# Residue replacements in a nanobody designed against a Bacillota ABC transporter

The target is an ABC transporter from Bacillota, possibly a single domain of the protein. The binding site combines exposed loops with neighboring helices and strands.

Target sequence: MGSKQKTLFNAAKSMEHRIAALGEAEAPEAIRTIRFRQSKALELHNPYPIMGREINKRFGDKVLLENASFNIPLGAKAALTGGNGSGKTTLIQMILNREEGISISPKAEIGYFAQNGYKYNRNQEVMEFIQEDCDYTISEIRSVLASMGFVQKDIGKKLAVLSGGEMIKLQLAKMVMGRYNILLMDEPSNFLDLPGLEALEVLMKGYAGTIVFITHDQRLLDNVADLVYEIKDNKLNLIR

Starting nanobody (VHH) sequence: EVQLVESGGGLVQAGGSLRLSCVASGITFSSYSGAWYRQPPGNERDWVATILRNNILYADSVKGRFTVSRDNAKNTLYLQMNSLEPEDTATYYCWDLLRGIWGQGTLVTVSS

Computed backbone of the complex, before any changes:
């Protein structure tokens, strides 16, 4: 356990130094080598930890989904797309609530990144906030935070002084390092600048567990997604 | 139109190795997410391994012994099986995640 996390940690530190050295010259291929491994206790063994079978959903007279089915493979980064109001966030909520027709691995530990964020203690320090939900060492946490743009002086800052963009990046780092094996993300790239988006791509690609994410960002669709589901005309279709 | 054809199965003694191939036609593996399954005699199909763009996962029973790889130029998915045991005896299938299709299967028999 520790040696696997240490190896992943060292790869993250190497990536940070290479990004800094290469910011003006080198290929993004080096960024793609970061891997974040899960502890043994969090490993899922079901090849499809999230499945939906013949799902129907409506709000009053409005039909959102008719007879929809889907399979999310273990370890996949599955994108969910569709027009505004098509039912994307609703489907994520149905998964969170384990509604009828949805099967989730019994050992699933789901982390949810909502676009609205979640409540936090503004008087907490950055390091305290991360440490609440993870088994990583302080050195490992510092390395991940550095890849997200947090330098050593930032570790002691209170959350209250972070910019909105910094807080979003911190919440994403917390989620990736947290005790989860499935992540659900609602528009995780919103309000990120280009370096933040690049960091998000690295974290998502390197995450060992399963991610289901809503996005309209073509970069995430092109660079991260293993498969893409689209909600259109009340149907859920695997389009890529 | 889309077809998956497995090959490379056969009879091997315990401790031996085999490499299975899955050749796809009608699709390009460059974006392919797929899996290997196996069906032991008289039993259900069991998951063996999954390959994704940035992740490869293995069933506990094969970790460290089996390796999945992909050759995009040949449009082929491989399963390298080492340290084979009689319990590995099964028909091995590849599975195309995107289109939900199975290959015909290739039989692997491991004798003691």
């Amino acid at each position: 356990m520790g040696s696997k996390q240490k190896t992943l940690f060292n790869a993250a530190k190497s990536m940070e130094h290479r990004i800094a050295a290469l910011g003006e010259a080198e290929a993004p291929e080096a960024i793609r080598t970061i891997r974040f491994r899960q502890s043994k206790a969090l490993e899922l063994h079901n090849p499809y930890p999230i499945m939906g079978r013949e799902i129907n959903k409506r709000f009053g007279d409005k039909v959102l989904l008719e007879n929809a089915s889907f399979n999310i493979p273990l370890g996949a980064k599955a994108a969910l797309t569709g027009g505004n109001g098509s039912g994307k966030t609703t489907l994520i909520q149905m998964i969170l609530n384990r509604e009828e027709g949805i099967s989730i691995s019994p050992k699933a530990e789901i982390g949810y990144f909502a676009q609205n964020g979640y409540k936090y203690n503004r008087n907490q320090e950055v390091m305290e906030f991360i440490q609440e939900d993870c088994d990583y060492t302080i050195s490992e946490i510092r390395s991940v935070l550095a890849s997200m743009g947090f330098v050593q002086k930032d570790i002691g800052k209170k959350l209250a002084v972070l910019s909105g963009g910094e807080m979003i990046k911190l919440q994403l780092a917390k989620m990736v390092m947290g005790r989860y094996n499935i992540l659900l993300m609602d528009e995780p790239s919103n309000f990120l600048d280009l370096p933040g988006l690049e960091a998000l791509e690295v974290l998502m690609k390197g995450y060992a567990g399963t991610i289901v994410f809503i996005t309209h960002d073509q970069r995430l669709l092109d660079n991260v997604a293993d498969l893409v589901y689209e909600i259109k005309d009340n149907k859920l279709n695997l389009i890529r | 139109e889309v077809q998956l054809v497995e090959s490379g199965g056969g009879l091997v003694q315990a401790g031996g190795s085999l490499r299975l191939s899955c050749v796809a036609s009608g699709i390009t593996f460059s974006s392919y997410s797929g899996a290997w399954y196996r069906q032991p005699p008289g039993n259900e199909r069991d998951w063996v391994a999954t390959i994704l763009r940035n992740n490869i996962l293995y069933a506990d029973s094969v970790k460290g012994r089996f390796t999945v790889s992909r050759d995009n130029a040949k449009n082929t998915l491989y399963l390298q099986m080492n340290s084979l045991e009689p319990e590995d005896t099964a028909t091995y299938y590849c599975w195309d995640l995107l289109r939900g299709i199975w290959g015909q299967g290739t039989l692997v028999t491991v004798s003691s």

Residues are numbered sequentially along each chain, without an antibody scheme. However plausible, all structures and binding effects here are computed rather than measured.

In the starting design, the nanobody's CDR2 loop lies against target Leu74 to Ala76, Lys205, Ala208 and the stretch from Asp222 to Asp226. CDR3 meets target Tyr48, Pro73, Leu238 and Arg240, while the framework reaches target Glu43, His45 and Pro47. Each mutant is built on and compared with the current lead, initially the starting design. All replacements are in the binder.

## Leu52 to Phe, Arg53 to Met and Asn55 to Met

This mutant underperforms the current lead by a wide margin in silico. In the lead, Leu52 rests against target Gly75, Ala76 and Asp226. Arg53 hydrogen-bonds to the target backbone at Asp222 and Ala225, as Asn55 does at Gly75 and Ala208. Methionine cannot reproduce those side-chain bonds, but the mutant has no reliable pose, and no single replacement can be blamed.

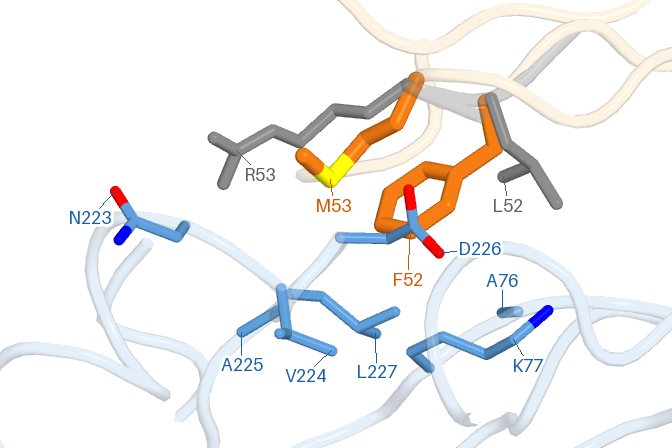
Arg53 to Met and Leu52 to Phe, overlaid on the earlier pose, with old side chains gray, new ones orange and target residues, including Ala76 and Asp226, blue. Here and below, any dashes link polar atoms that lie close in one sampled model; some don't hold up in repeat predictions, and the text doesn't count them.

## Asn55 to Arg

Arginine at position 55 underperforms severely in silico. The short asparagine amide bonds to the backbone of two target loops, at Gly75 and Ala208. A long, charged side chain probably cannot match that geometry, although the mutant's placement is too uncertain to tell.

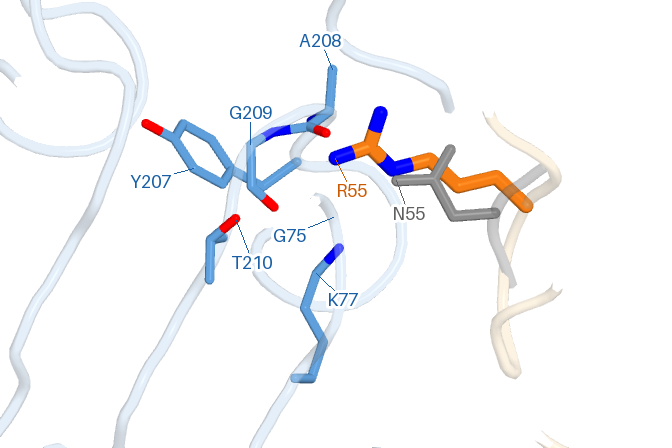
Asn55 to Arg, overlaid on the earlier pose, near target Gly75, Tyr207 and Ala208.

## Leu52 to Glu, Leu97 to Met and Leu98 to Tyr

In silico, this combination greatly underperforms the current lead. It removes the leucine beside target Gly75 and Ala76, along with Leu97, which contacts target Tyr48 and Pro73, and Leu98, which contacts Leu238 and Arg240. No dependable binding mode emerges. Repulsion between Glu52 and target Asp226 is one possible cause, but the CDR3 replacements may also contribute.

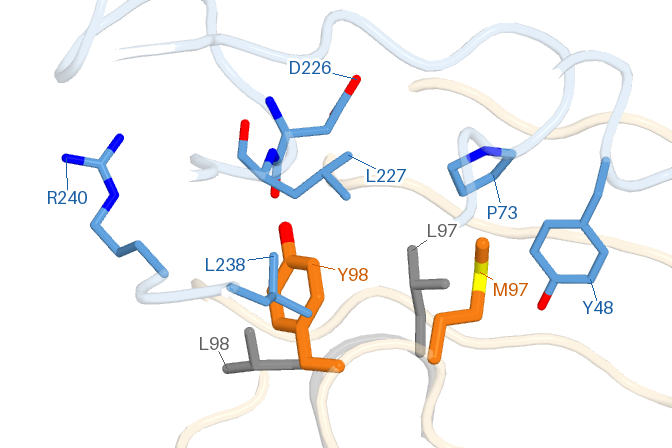
Leu98 to Tyr and Leu97 to Met, overlaid on the earlier pose, near target Tyr48, Pro73, Leu238 and Arg240.

## Asn55 to Leu

The leucine mutant also underperforms heavily in silico and cannot be placed with confidence. Leucine is close to asparagine in size but has no amide to bond with target Gly75 and Ala208. Together with the arginine result, this suggests that the position needs both compactness and polarity.

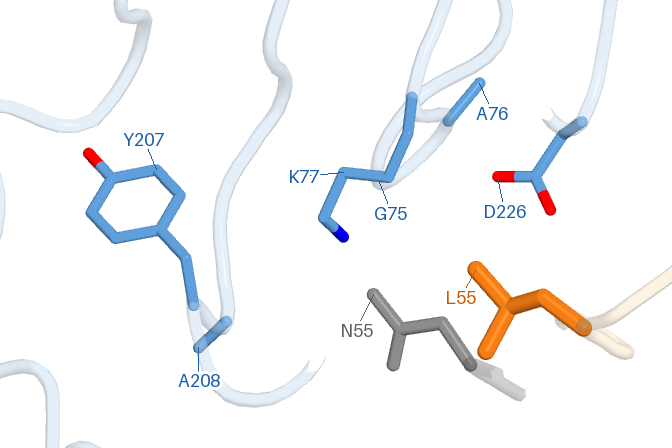
Asn55 to Leu beside target Gly75, Tyr207 and Ala208.

## Leu52 to Pro

With proline at position 52, the design underperforms sharply in silico. Its pose is unresolved, so the explanation is tentative. Proline may give up leucine's packing against target Gly75, Ala76 and Asp226, and its ring may distort the CDR2 backbone.

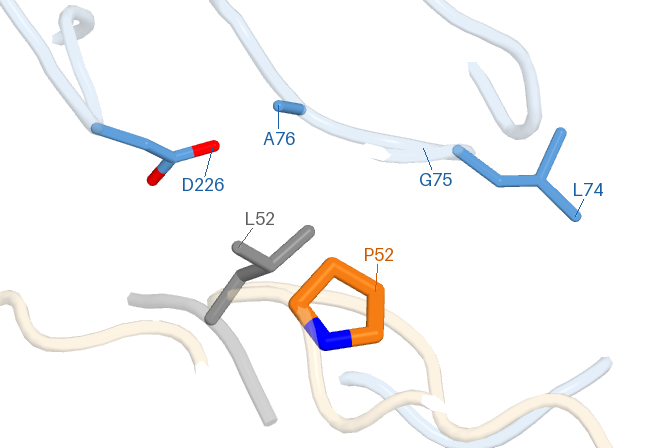
Leu52 to Pro beside target Gly75, Ala76 and Asp226.

## Leu57 to Ile

This mutant outperforms the starting design in silico and becomes the current lead. Both isomers lie against target Leu74 and Gly75, a patch suited to an aliphatic side chain. Elsewhere, binder Asp60 gains packing against target His45. The contacts at position 57 itself do not explain the gain.

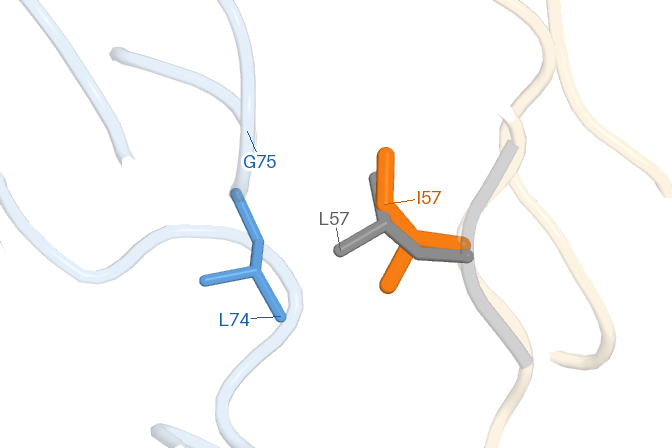
Leu57 to Ile beside target Leu74 and Gly75.

## Asn54 to Phe

Phenylalanine at position 54 outperforms the current lead in silico and is carried forward. Asparagine packs against target Lys205, whereas the ring reaches both Lys205 and Val224. Binder Asn55 also gains a hydrogen bond to the backbone of target Tyr207. The valine and the hydrocarbon stem of the lysine likely offer a nonpolar surface that phenylalanine covers better.

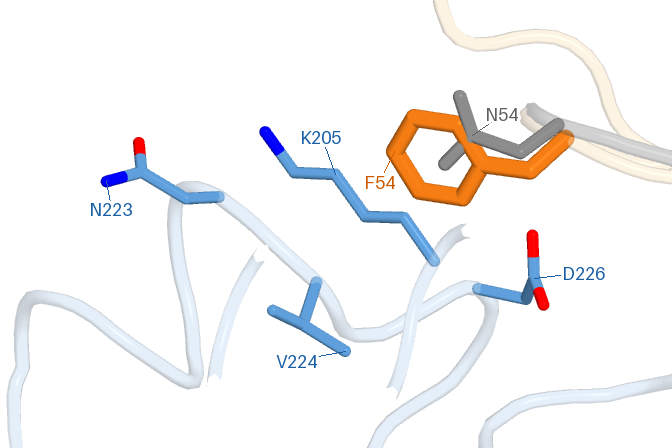
Asn54 to Phe beside target Lys205, Asn223 and Val224.

## Ser33 to Pro

Proline here performs on a par with the current lead in silico and is not kept. Either residue only grazes target Asp226, which may explain the tolerance. The pose shifts and binder Leu97 picks up contact with target Tyr48, without evident benefit.

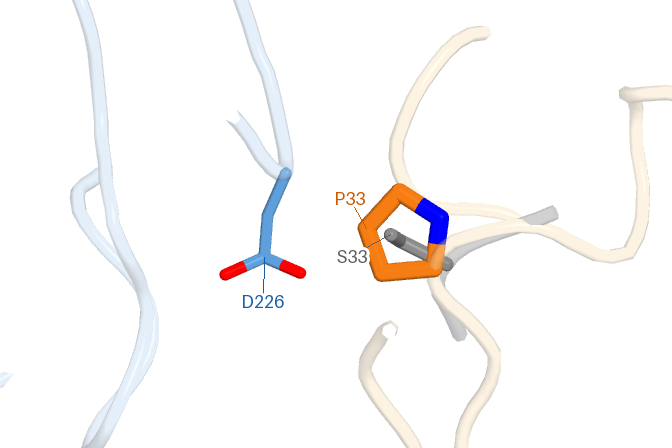
Ser33 to Pro near target Asp226, with the old binder overlaid on the new pose.

## Gly34 to Leu, Ile57 to Val and Leu97 to His

Together, these replacements outperform the current lead in silico, and all three are adopted. In the preceding lead, Leu97 contacts only target Pro73. His97 nestles against target Tyr48, Asn71 and Pro73, and hydrogen-bonds to Tyr48 and the Asn71 backbone. A ring that can both pack and bond seems well matched to this partly polar patch.

Position 34 has no persistent target contact before or after, and Val57 stays against target Leu74. Binder Tyr32, Trp47 and Asn55 gain packing with target Asp226, Leu74 and Ala208, respectively, while binder Asp60 loses its packing with His45. Position 97 changes its contacts most, but its contribution is not isolated.

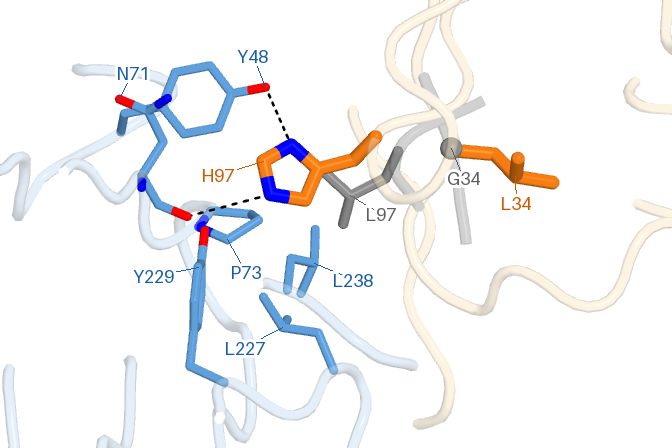
Leu97 to His and Gly34 to Leu, with target Tyr48, Asn71 and Pro73.

## Tyr32 to Asn, Ser33 to Ala and Ile56 to Ser

This mutant roughly matches the current lead in silico and is set aside. Asn32 keeps tyrosine's contact with target Asp226 and adds a hydrogen bond to its backbone. Position 33 still only brushes target Pro73, and position 56 makes no lasting contact. Meanwhile, binder Asn55 loses its bonds to target Tyr207 and Ala208 and its packing against Ala208, so gains and losses may cancel.

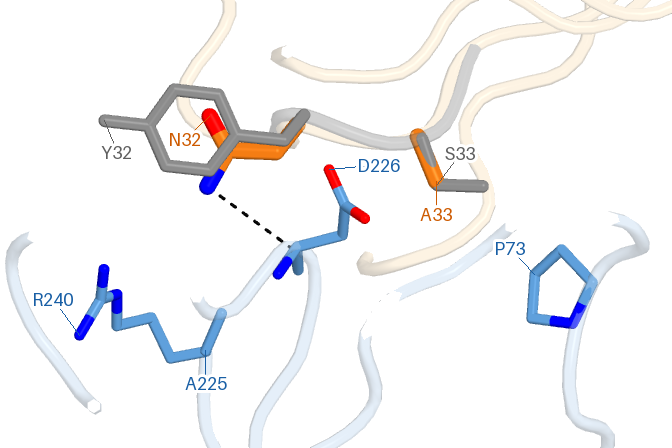
Tyr32 to Asn and Ser33 to Ala near target Pro73, Ala225 and Asp226.

## Val57 to Ile

Restoring isoleucine makes little difference in silico, so Val57 stays. Both β-branched side chains sit against target Leu74. Their equivalence suggests that the earlier three-residue gain comes from His97, Leu34 or both.

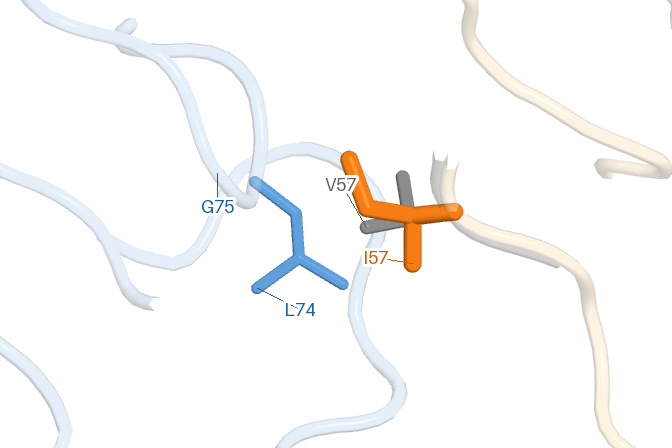
Val57 to Ile beside target Leu74 and Gly75.

## Tyr32 to Asn

On its own, this replacement is about level with the current lead in silico and is not adopted. Asparagine contacts target Asp226 as tyrosine does, this time without the hydrogen bond. Binder His97 gains contact with target Leu227, while the backbone of binder Phe54 loses its bond to target Arg35.

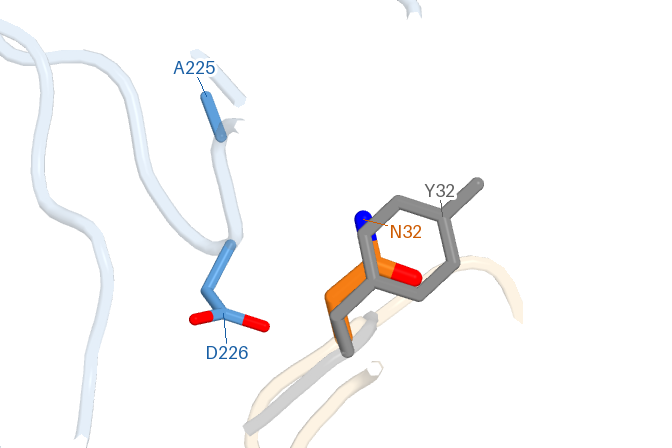
Tyr32 to Asn beside target Ala225 and Asp226.

## Phe54 to Lys

The lysine mutant underperforms in silico, and Phe54 is retained. Phenylalanine covers target Lys205 and Val224 and bonds through its backbone to Arg35, whereas lysine merely skims Lys205 and Asp226. Binder Asn55 also loses its bond to target Tyr207 and its packing against Ala208. Lost nonpolar contact, perhaps with repulsion from target Lys205, is a plausible cause.

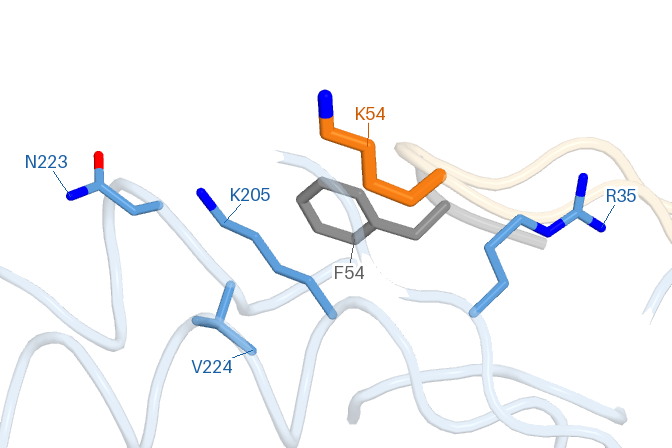
Phe54 to Lys near target Arg35, Lys205 and Val224.

## Tyr32 to Gly

Removing the side chain leaves performance essentially unchanged in silico, and the current lead stands. Contact with target Asp226 becomes marginal, and binder Arg53 no longer packs against target Asn223. The tyrosine ring therefore appears to add little to predicted binding.

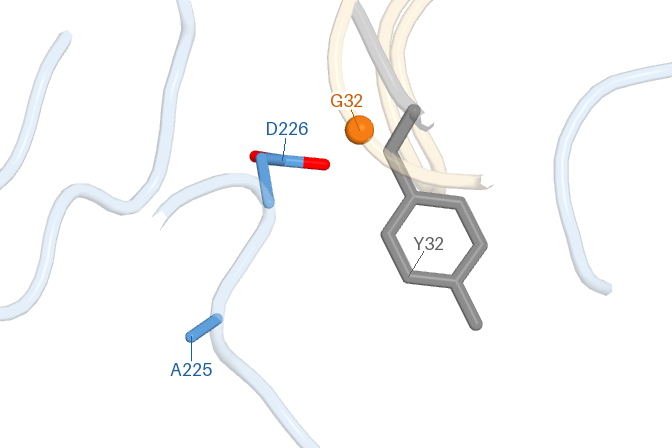
Tyr32 to Gly beside target Ala225 and Asp226.

## Tyr32 to Lys

In silico, lysine does about as well as tyrosine, which is kept. Both rest against target Asp226. Despite the opposite charges, no salt bridge appears, consistent with a position that is largely indifferent to side-chain chemistry.

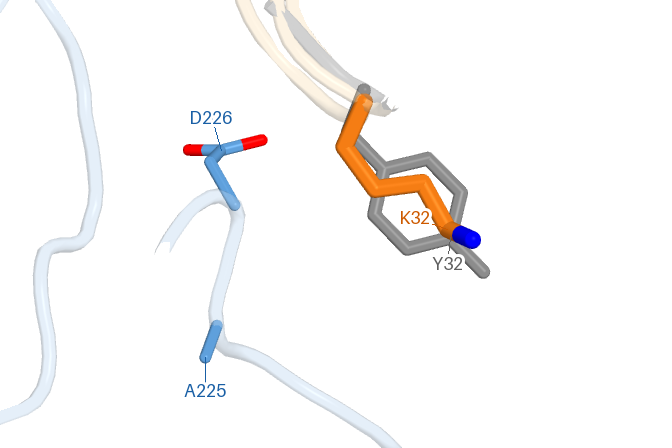
Tyr32 to Lys beside target Ala225 and Asp226.

## The final design

The best design overall carries Gly34 to Leu, Asn54 to Phe, Leu57 to Val and Leu97 to His. It far outperforms the starting design in silico, and its interface is predicted with confidence.

Final sequence: EVQLVESGGGLVQAGGSLRLSCVASGITFSSYSLAWYRQPPGNERDWVATILRFNIVYADSVKGRFTVSRDNAKNTLYLQMNSLEPEDTATYYCWDHLRGIWGQGTLVTVSS

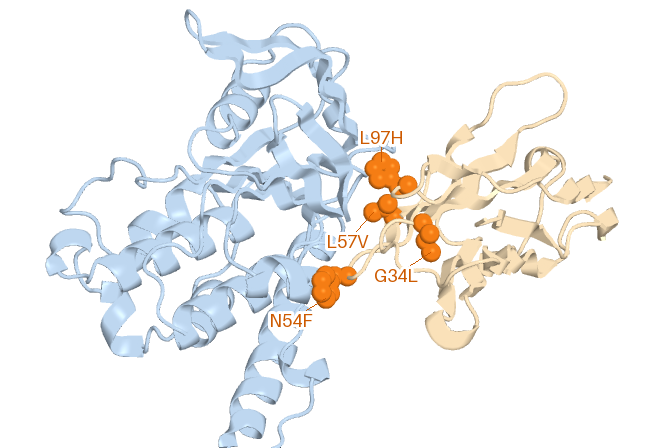
The final complex, with the target pale blue, the binder pale orange and side chains that differ from the start as orange spheres.

## What the predictions favor

The predictions favor an interface centered on the binder's CDR2. Position 55 appears to need a compact polar side chain, with asparagine bonding to the target backbone at Gly75, Tyr207 and Ala208. Nonpolar packing surrounds it: leucine at 52, phenylalanine at 54 against target Lys205 and Val224, and valine or isoleucine at 57 against target Leu74. Binder Arg53 adds bonds to the target backbone, although it is never replaced alone.

In CDR3, the favored design has His97, introduced alongside Leu34, packing and bonding at target Tyr48 and Asn71. Binder Trp95 and Leu98 and framework residues Trp47, Asp60 and Lys63 complete the modelled interface, the last through a salt bridge to target Glu43. Their individual importance is untested.

Binder positions 32 and 33 tolerate every replacement tried, without benefit. The predictions disfavor arginine or leucine at 55, proline at 52 and lysine at 54.